# Editing a minibinder against dihydroorotate dehydrogenase

The target is a bacterial dihydroorotate dehydrogenase.

Target sequence: MSKEKYCLVYITTKDKDEAKKIGFELVSNRLAAGVNIIDKLESIYWWEGKVQNGSEALLIAKTKESIVPALIEKVKSLHSYEVPCVVSLPINEGSHDFLKWIDNEVN

Starting binder sequence: SDEEKLERLVAEFERLYNQLVDVEDLIKNNPDLKESVKKEKIKELKRLFKRFKKLAKKFEKLYKKTGSERAKVYMIMSRHAKEKAKRLIKILKQ

Here is the predicted structure of the unmutated complex.
């Protein structure tokens, strides 16, 4: 098994359509093996000194750690937000076949 | 050919990246490294920094020549691996 490390990448978008657009680009460019999209994400957050409420969508990508920098650059180029939430979460363990699938489907 | 060159550069990246991961894991798992080991790993990380810097330039040249998106991806990966090597050196010198 290679010494490759795997990640989920947690990405919030303004709506489901943006999540679909970005997700398709990530998969088609082999920056992610696959993505999950969750439409109705309620957000509560601090912005400009006030607690804000919002509705967003969630995009979760499955990829290799080494690819994450290129994935982030692609997301930023497509994202409507000036400061998008794009963060990686390490996969400490996973089923062998699932991790092999990630290896096979990305750059 | 350009495709053969890309595959050689990718293979070189993968070998160097594995070495970088090994050093990173050693640092993370061993907060009390001996000074002699720290000096050895700093030397190794400096070599990796130079190798990734050179790889990034080679991938950039290939990307500009061919338009290969894969070359662009590896250019970006190499630049960030170079910066990781630099950050690990800083950690070991603290």
């Amino acid at each position: 098994m290679s010494k490759e490390k795997y990640c989920l990448v947690y990405i919030t978008t303004k709506d489901k359509d943006e999540a679909k657009k970005i997700g398709f680009e990530l998969v088609s460019n082999r920056l992610a093996a696959g993505v999950n999209i969750i439409d109705k994400l309620e957000s509560i957050y601090w912005w400009e000194g006030k607690v804000q409420n919002g509705s967003e969508a969630l995009l979760i990508a499955k990829t290799k750690e080494s690819i994450v920098p290129a994935l982030i650059e692609k997301v930023k180029s497509l994202h409507s937000y000036e400061v998008p939430c794009v963060v990686s979460l390490p996969i400490n363990e996973g089923s062998h076949d699932f991790l092999k699938w990630i290896d096979n489907e990305v750059n | 050919s350009d495709e053969e060159k890309l595959e050689r550069l990718v293979a070189e990246f993968e070998r160097l990246y594995n070495q970088l991961v090994d050093v990173e894991d050693l640092i993370k798992n061993n907060p009390d490294l001996k000074e002699s080991v720290k000096k050895e790993k700093i030397k190794e990380l400096k070599r990796l920094f130079k190798r990734f810097k050179k790889l990034a330039k080679k991938f950039e040249k290939l990307y500009k020549k061919t338009g290969s998106e894969r070359a662009k991806v590896y250019m970006i990966m190499s630049r960030h691996a170079k910066e990781k090597a630099k950050r690990l050196i800083k950690i070991l010198k603290q």

All structures and outcomes here come from computation, and none has been measured in an experiment.

## Asp22Ala

Asp22, on the binder's first helix, rests against the target's Lys3 and forms a salt bridge with it. Would dropping Asp22Ala from the panel mean missing a better predicted binder?

No, predicted binding declines sharply, and the starting sequence remains the working design. The variant cannot be placed reliably on the target. Alanine has neither the charge nor the reach of aspartate, so losing the pairing with Lys3 is the likely cause.

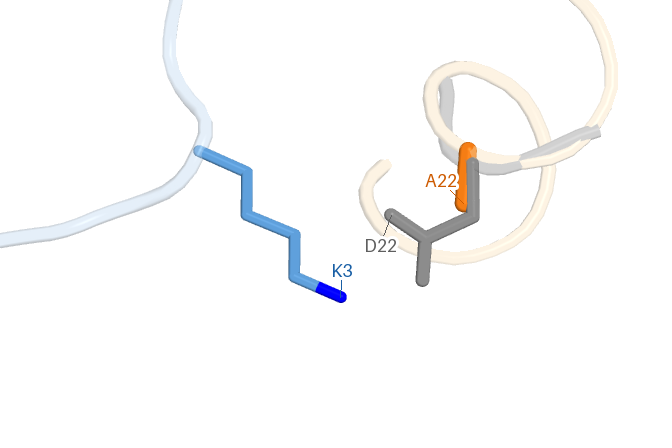
Asp22Ala is laid onto the earlier design's pose, with the old side chain in gray, the new one in orange and the target's Lys3 in blue. The close-ups each come from a single predicted structure, whose polar contacts are dashed; the description keeps to bonds found in a majority of the models.

## His80Met

His80, on the binder's third helix, lies against the target's Pro69. Suppose someone claims that His80Met improves predicted binding. Do the calculations agree?

They disagree: it is predicted to bind far worse, and no dependable bound arrangement emerges. A flat ring can sit snugly against proline, and flexible methionine may be a poor substitute for that shape.

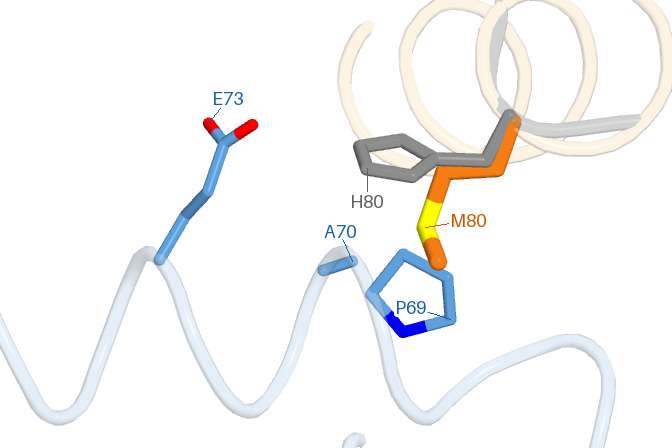
His80Met is overlaid on the earlier design's pose, beside the target's Pro69, Ala70 and Glu73.

## Tyr74Leu

Tyr74, on the binder's third helix, contacts Asn107, the target's last residue. Is Tyr74Leu a predicted upgrade over the working design?

No, it is a sideways move, and tyrosine stays. Leucine only grazes Asn107. Elsewhere, the binder's Phe13 gains contact with the target's Ser66 and the binder's Val73 with Asn107, while the binder's Ile76 loses the target's Pro69. These shifts may roughly cancel.

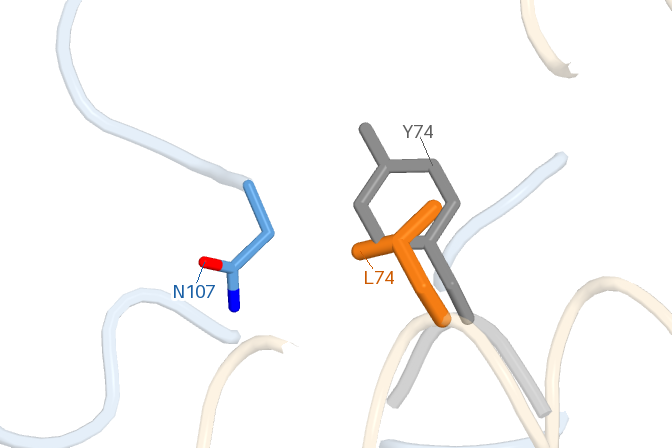
Tyr74Leu is shown beside the target's Asn107.

## Glu14Leu

Glu14, on the binder's first helix, sits near another negative charge, the target's Glu4. What consequence does Glu14Leu have for modelled binding?

It becomes much weaker, so the edit is set aside. There is no trustworthy pose from which to read new contacts. Removing a repulsion would ordinarily help, so the starting contacts do not explain this result. Perhaps a hydrophobic side chain is ill suited to such charged surroundings.

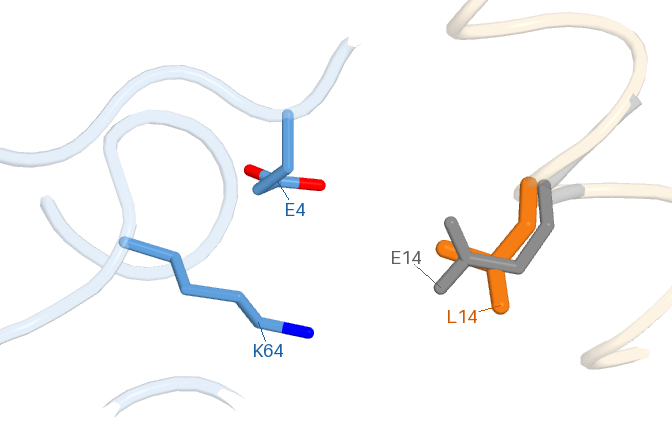
Glu14Leu is laid onto the earlier design's pose, with the target's Glu4 and Lys64.

## Asn18Val

Asn18, on the binder's first helix, only brushes the target's Lys3. What is the verdict on Asn18Val?

Unfavorable, with far weaker predicted binding, so asparagine stays. The variant finds no convincing position on the target, which so light a contact hardly explains. Valine gives up a polar group and branches close to the backbone, which helices tend to dislike, and either could contribute.

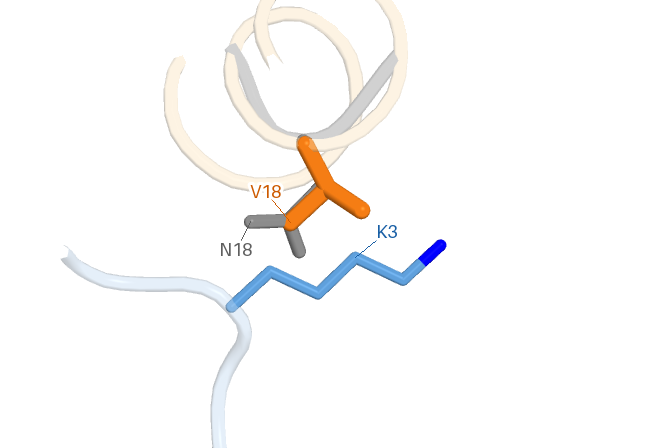
Asn18Val is overlaid on the earlier design's pose, next to the target's Lys3.

## Met77Asn

Met77, on the binder's third helix, leans against the target's Ser66 and Ile67. Would leaving out Met77Asn mean overlooking a better predicted binder?

No, it can go, because computed binding declines. The variant's placement is uncertain. Asparagine's amide needs hydrogen-bond partners, and it may be costly to shield it from water beside the hydrophobic Ile67.

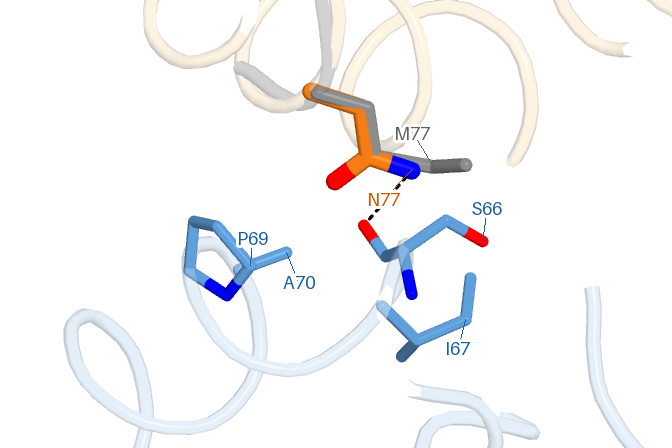
Met77Asn is shown with the target's Ser66, Ile67, Pro69 and Ala70.

## Val73Ile

Val73, on the binder's third helix, touches the target's Leu31. The claim this round is that Val73Ile binds better than the working design. Does the prediction agree?

Yes, it is predicted to bind better, and Val73Ile enters the working design. Isoleucine keeps the contact with Leu31, and a salt bridge appears between the binder's Glu69 and the target's Lys74. The extra carbon may improve the hydrophobic fit and settle the helix where that charged pair can form.

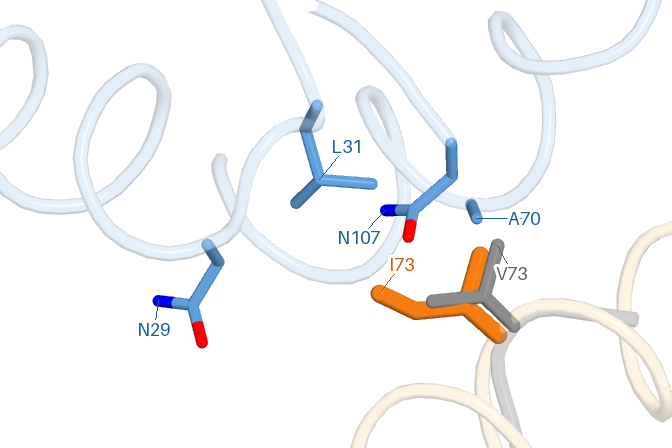
Val73Ile is shown among the target's Asn29, Leu31, Ala70 and Asn107.

## Glu14Lys

In the updated working design, the binder's Glu14 is still near the target's Glu4 and also forms a salt bridge with the target's Lys64. Is Glu14Lys an upgrade for predicted binding?

Yes, it is, and it joins Val73Ile in the working design. Both the repulsion with Glu4 and the salt bridge disappear, and Lys14 now lies near the like charge of Lys64, so the contacts alone do not explain the gain. Relief near Glu4 may outweigh the cost near Lys64. Since leucine also removes the negative charge yet fares badly, lysine's positive, water-friendly tip probably matters too.

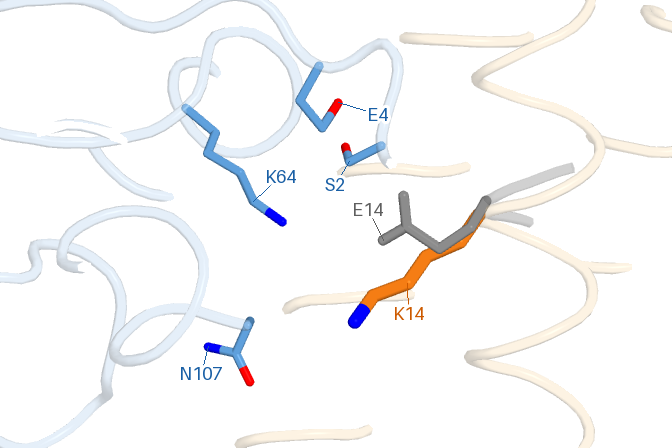
Glu14Lys is shown with the target's Ser2, Glu4, Lys64 and Asn107.

## Glu24Tyr

Glu24, on the binder's first helix, lies close to the similarly charged Glu65 of the target. What does Glu24Tyr do to computed binding?

Essentially nothing, and glutamate stays. Tyrosine removes the pairing of like charges but makes no lasting contact with the target. The repulsion may be mild to begin with, perhaps because water screens it.

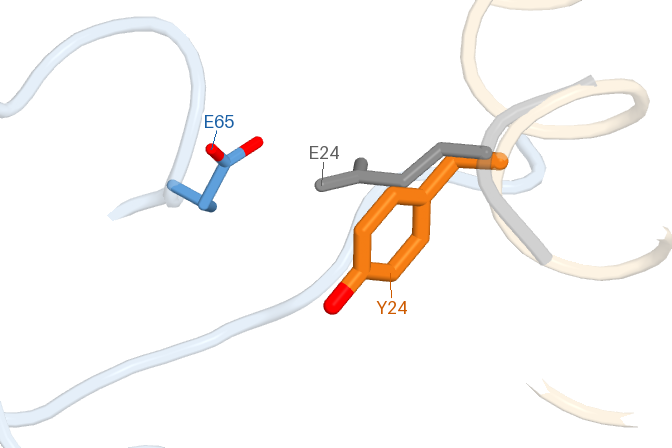
Glu24Tyr is shown with the target's Glu65.

## Tyr17Ala

Tyr17, on the binder's first helix, hydrogen-bonds to the target's Glu65 and rests against the neighboring Ser66. How do the predictions judge Tyr17Ala?

Unfavorably: modelled binding is far weaker, and tyrosine is retained. Alanine loses both interactions and only skims the target's Glu4. The binder's Ile73 gains contact with the target's Ala70, and the binder's Lys14 is no longer near the target's Lys64, but neither change compensates. Tyrosine probably serves as an anchor, its ring supplying surface contact while holding the hydroxyl within reach of Glu65.

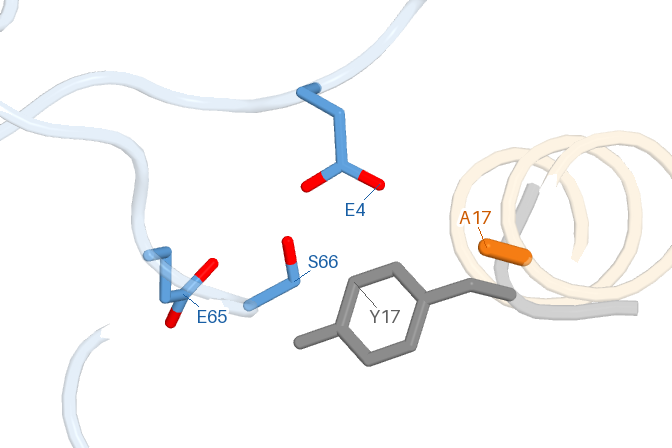
Tyr17Ala is shown with the target's Glu4, Glu65 and Ser66.

## Tyr74Asn

The binder's Tyr74 still lies against the target's Asn107. If Tyr74Asn were cut from the panel, would a better predicted binder be lost?

No, it is expected to bind about the same, and the working design stands. Asparagine makes only glancing contact with Asn107, and the binder's Arg70 loses its hydrogen bond to that residue. Together with the leucine result, this suggests that the large ring at position 74 is dispensable.

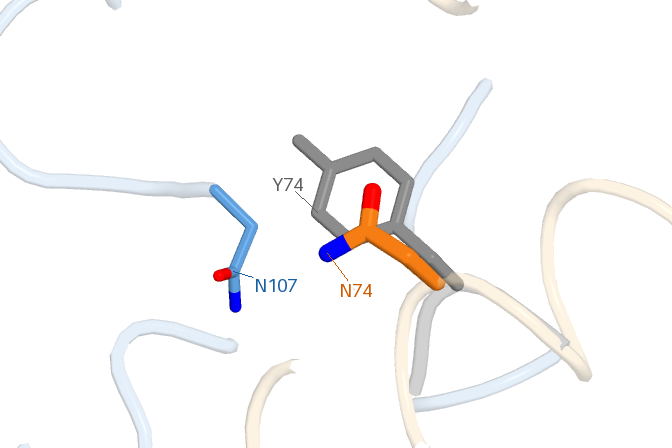
Tyr74Asn is shown next to the target's Asn107.

## Met77Ala

The binder's Met77 contacts the target's Ser66 and Ile67, and Met77Ala shortens it to a methyl group. Do the predictions support a claim that this variant is the better binder?

They do: predicted binding improves, and Met77Ala is carried forward. Alanine itself scarcely reaches Ser66, but the binder's Ile73 now meets the target's Ala70, and the binder's Tyr74 meets the target's Ile67. Removing bulk seems to let these neighbors settle against the target. Asparagine is also shorter than methionine yet does worse, so the preference is probably for a side chain both small and nonpolar. Alanine's readiness to form helices may help as well.

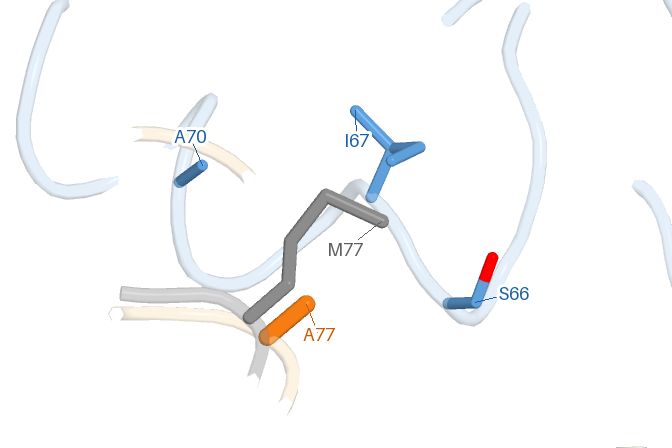
Met77Ala is shown with the target's Ser66, Ile67 and Ala70.

## His80Tyr

The binder's His80 continues to rest on the target's Pro69. Does His80Tyr count as a predicted upgrade?

No, it comes out about level, so histidine stays. Tyrosine keeps the contact with Pro69. With two rings performing alike and methionine doing far worse in an earlier round, a flat aromatic face looks like the useful feature here.

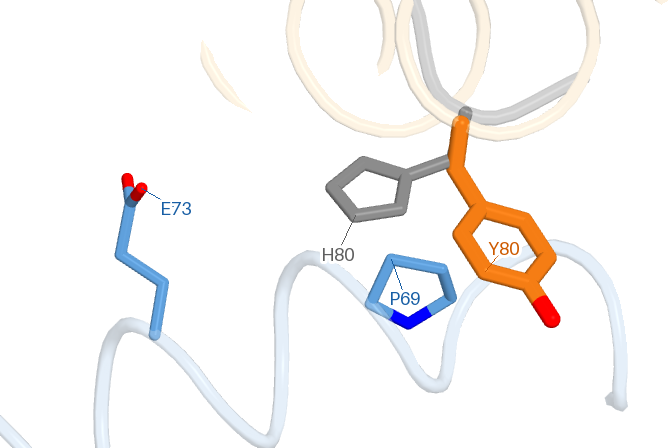
His80Tyr is shown beside the target's Pro69 and Glu73.

## Tyr74His

The binder's Tyr74 now touches the target's Ile67 and Asn107 and hydrogen-bonds to the backbone of Asn107. What effect does Tyr74His have on modelled binding?

None to speak of, and the edit is not kept. Histidine still lies against Asn107 but gives up the hydrogen bond and the contact with Ile67. Those interactions apparently add little, in keeping with this position's tolerance of leucine and asparagine.

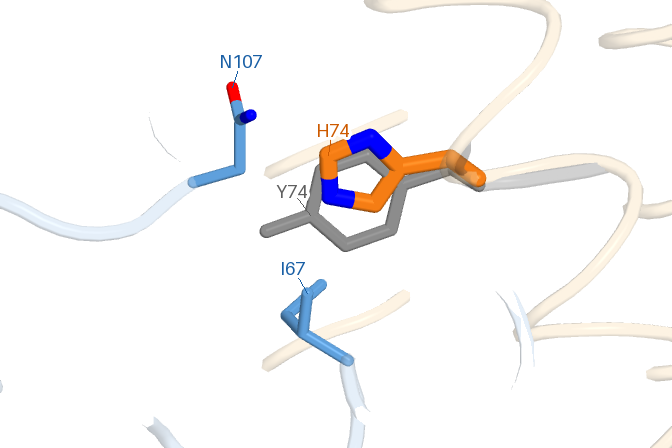
Tyr74His is shown with the target's Ile67 and Asn107.

## Ile73Ser

The binder's Ile73 nestles against the target's Leu31, Ala70 and Asn107. What is the verdict on Ile73Ser?

Unfavorable, with weaker predicted binding, so isoleucine stays. Serine forms a hydrogen bond to Asn107 but loses isoleucine's packing, and the binder's Arg70 loses its own bond to Asn107. The order of isoleucine over valine, and over serine, suggests that this site rewards hydrophobic bulk, which a new hydrogen bond does not replace.

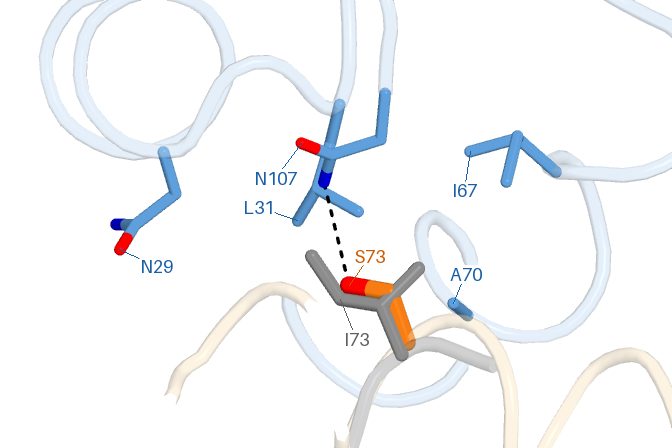
Ile73Ser is shown among the target's Asn29, Leu31, Ile67, Ala70 and Asn107.

## Arg70Gly

Arg70, on the binder's third helix, hydrogen-bonds to the target's Asn107. Would skipping Arg70Gly mean passing over a better predicted binder?

No, computed binding declines, and arginine is retained. Glycine makes no persistent contact with the target. The lost hydrogen bond may contribute, but it also disappears with Tyr74Asn at no evident cost. Glycine's tendency to loosen a helix may therefore be part of the reason.

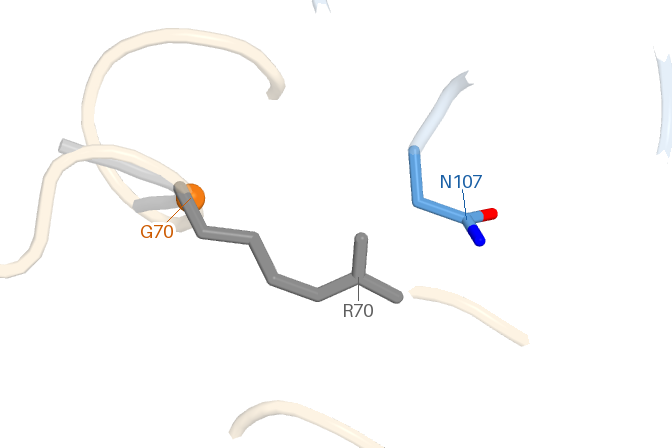
Arg70Gly is shown with the target's Asn107.

## Val73Ile, Glu14Lys and Met77Ala together

The best design in the series carries these three edits and is predicted to bind far better than the starting design.

Final binder sequence: SDEEKLERLVAEFKRLYNQLVDVEDLIKNNPDLKESVKKEKIKELKRLFKRFKKLAKKFEKLYKKTGSERAKIYMIASRHAKEKAKRLIKILKQ

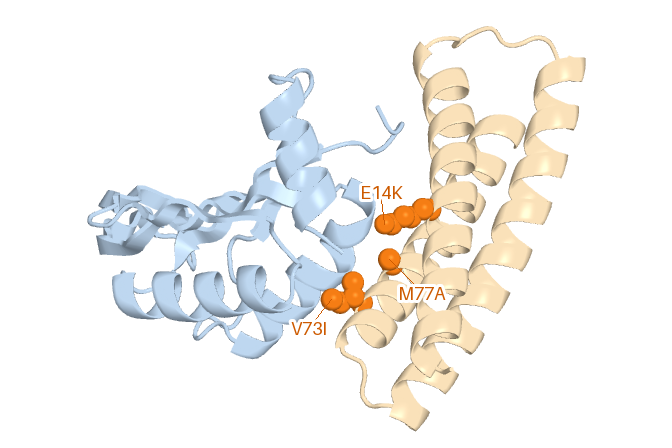
The whole final complex is shown with the target in pale blue, the binder in pale orange and the side chains changed by Glu14Lys, Val73Ile and Met77Ala as orange spheres.

The predictions favor a binder that meets this target with two helices. On the first, they favor polar and charged side chains: Tyr17 to reach the target's Glu65 and Ser66, acidic Asp22 and polar Asn18 beside the target's Lys3, and lysine at position 14. On the third, they favor a bulky hydrophobic residue at 73 against the target's Leu31 and Ala70, a small nonpolar one at 77, an aromatic ring at 80 against the target's Pro69, and arginine over glycine at 70.

Modelled salt bridges also link the binder's Asp25, Glu69 and Lys84 to the target's Lys5, Lys74 and Glu65, respectively, though no round tests them directly. Binder positions 24 and 74 tolerate the replacements tried, without benefit.

The predictions argue against trimming the binder's Tyr17 or Asp22 to alanine, putting hydrophobic leucine at 14 or valine at 18, exchanging the ring at 80 for methionine, and placing short polar side chains at 73 or 77.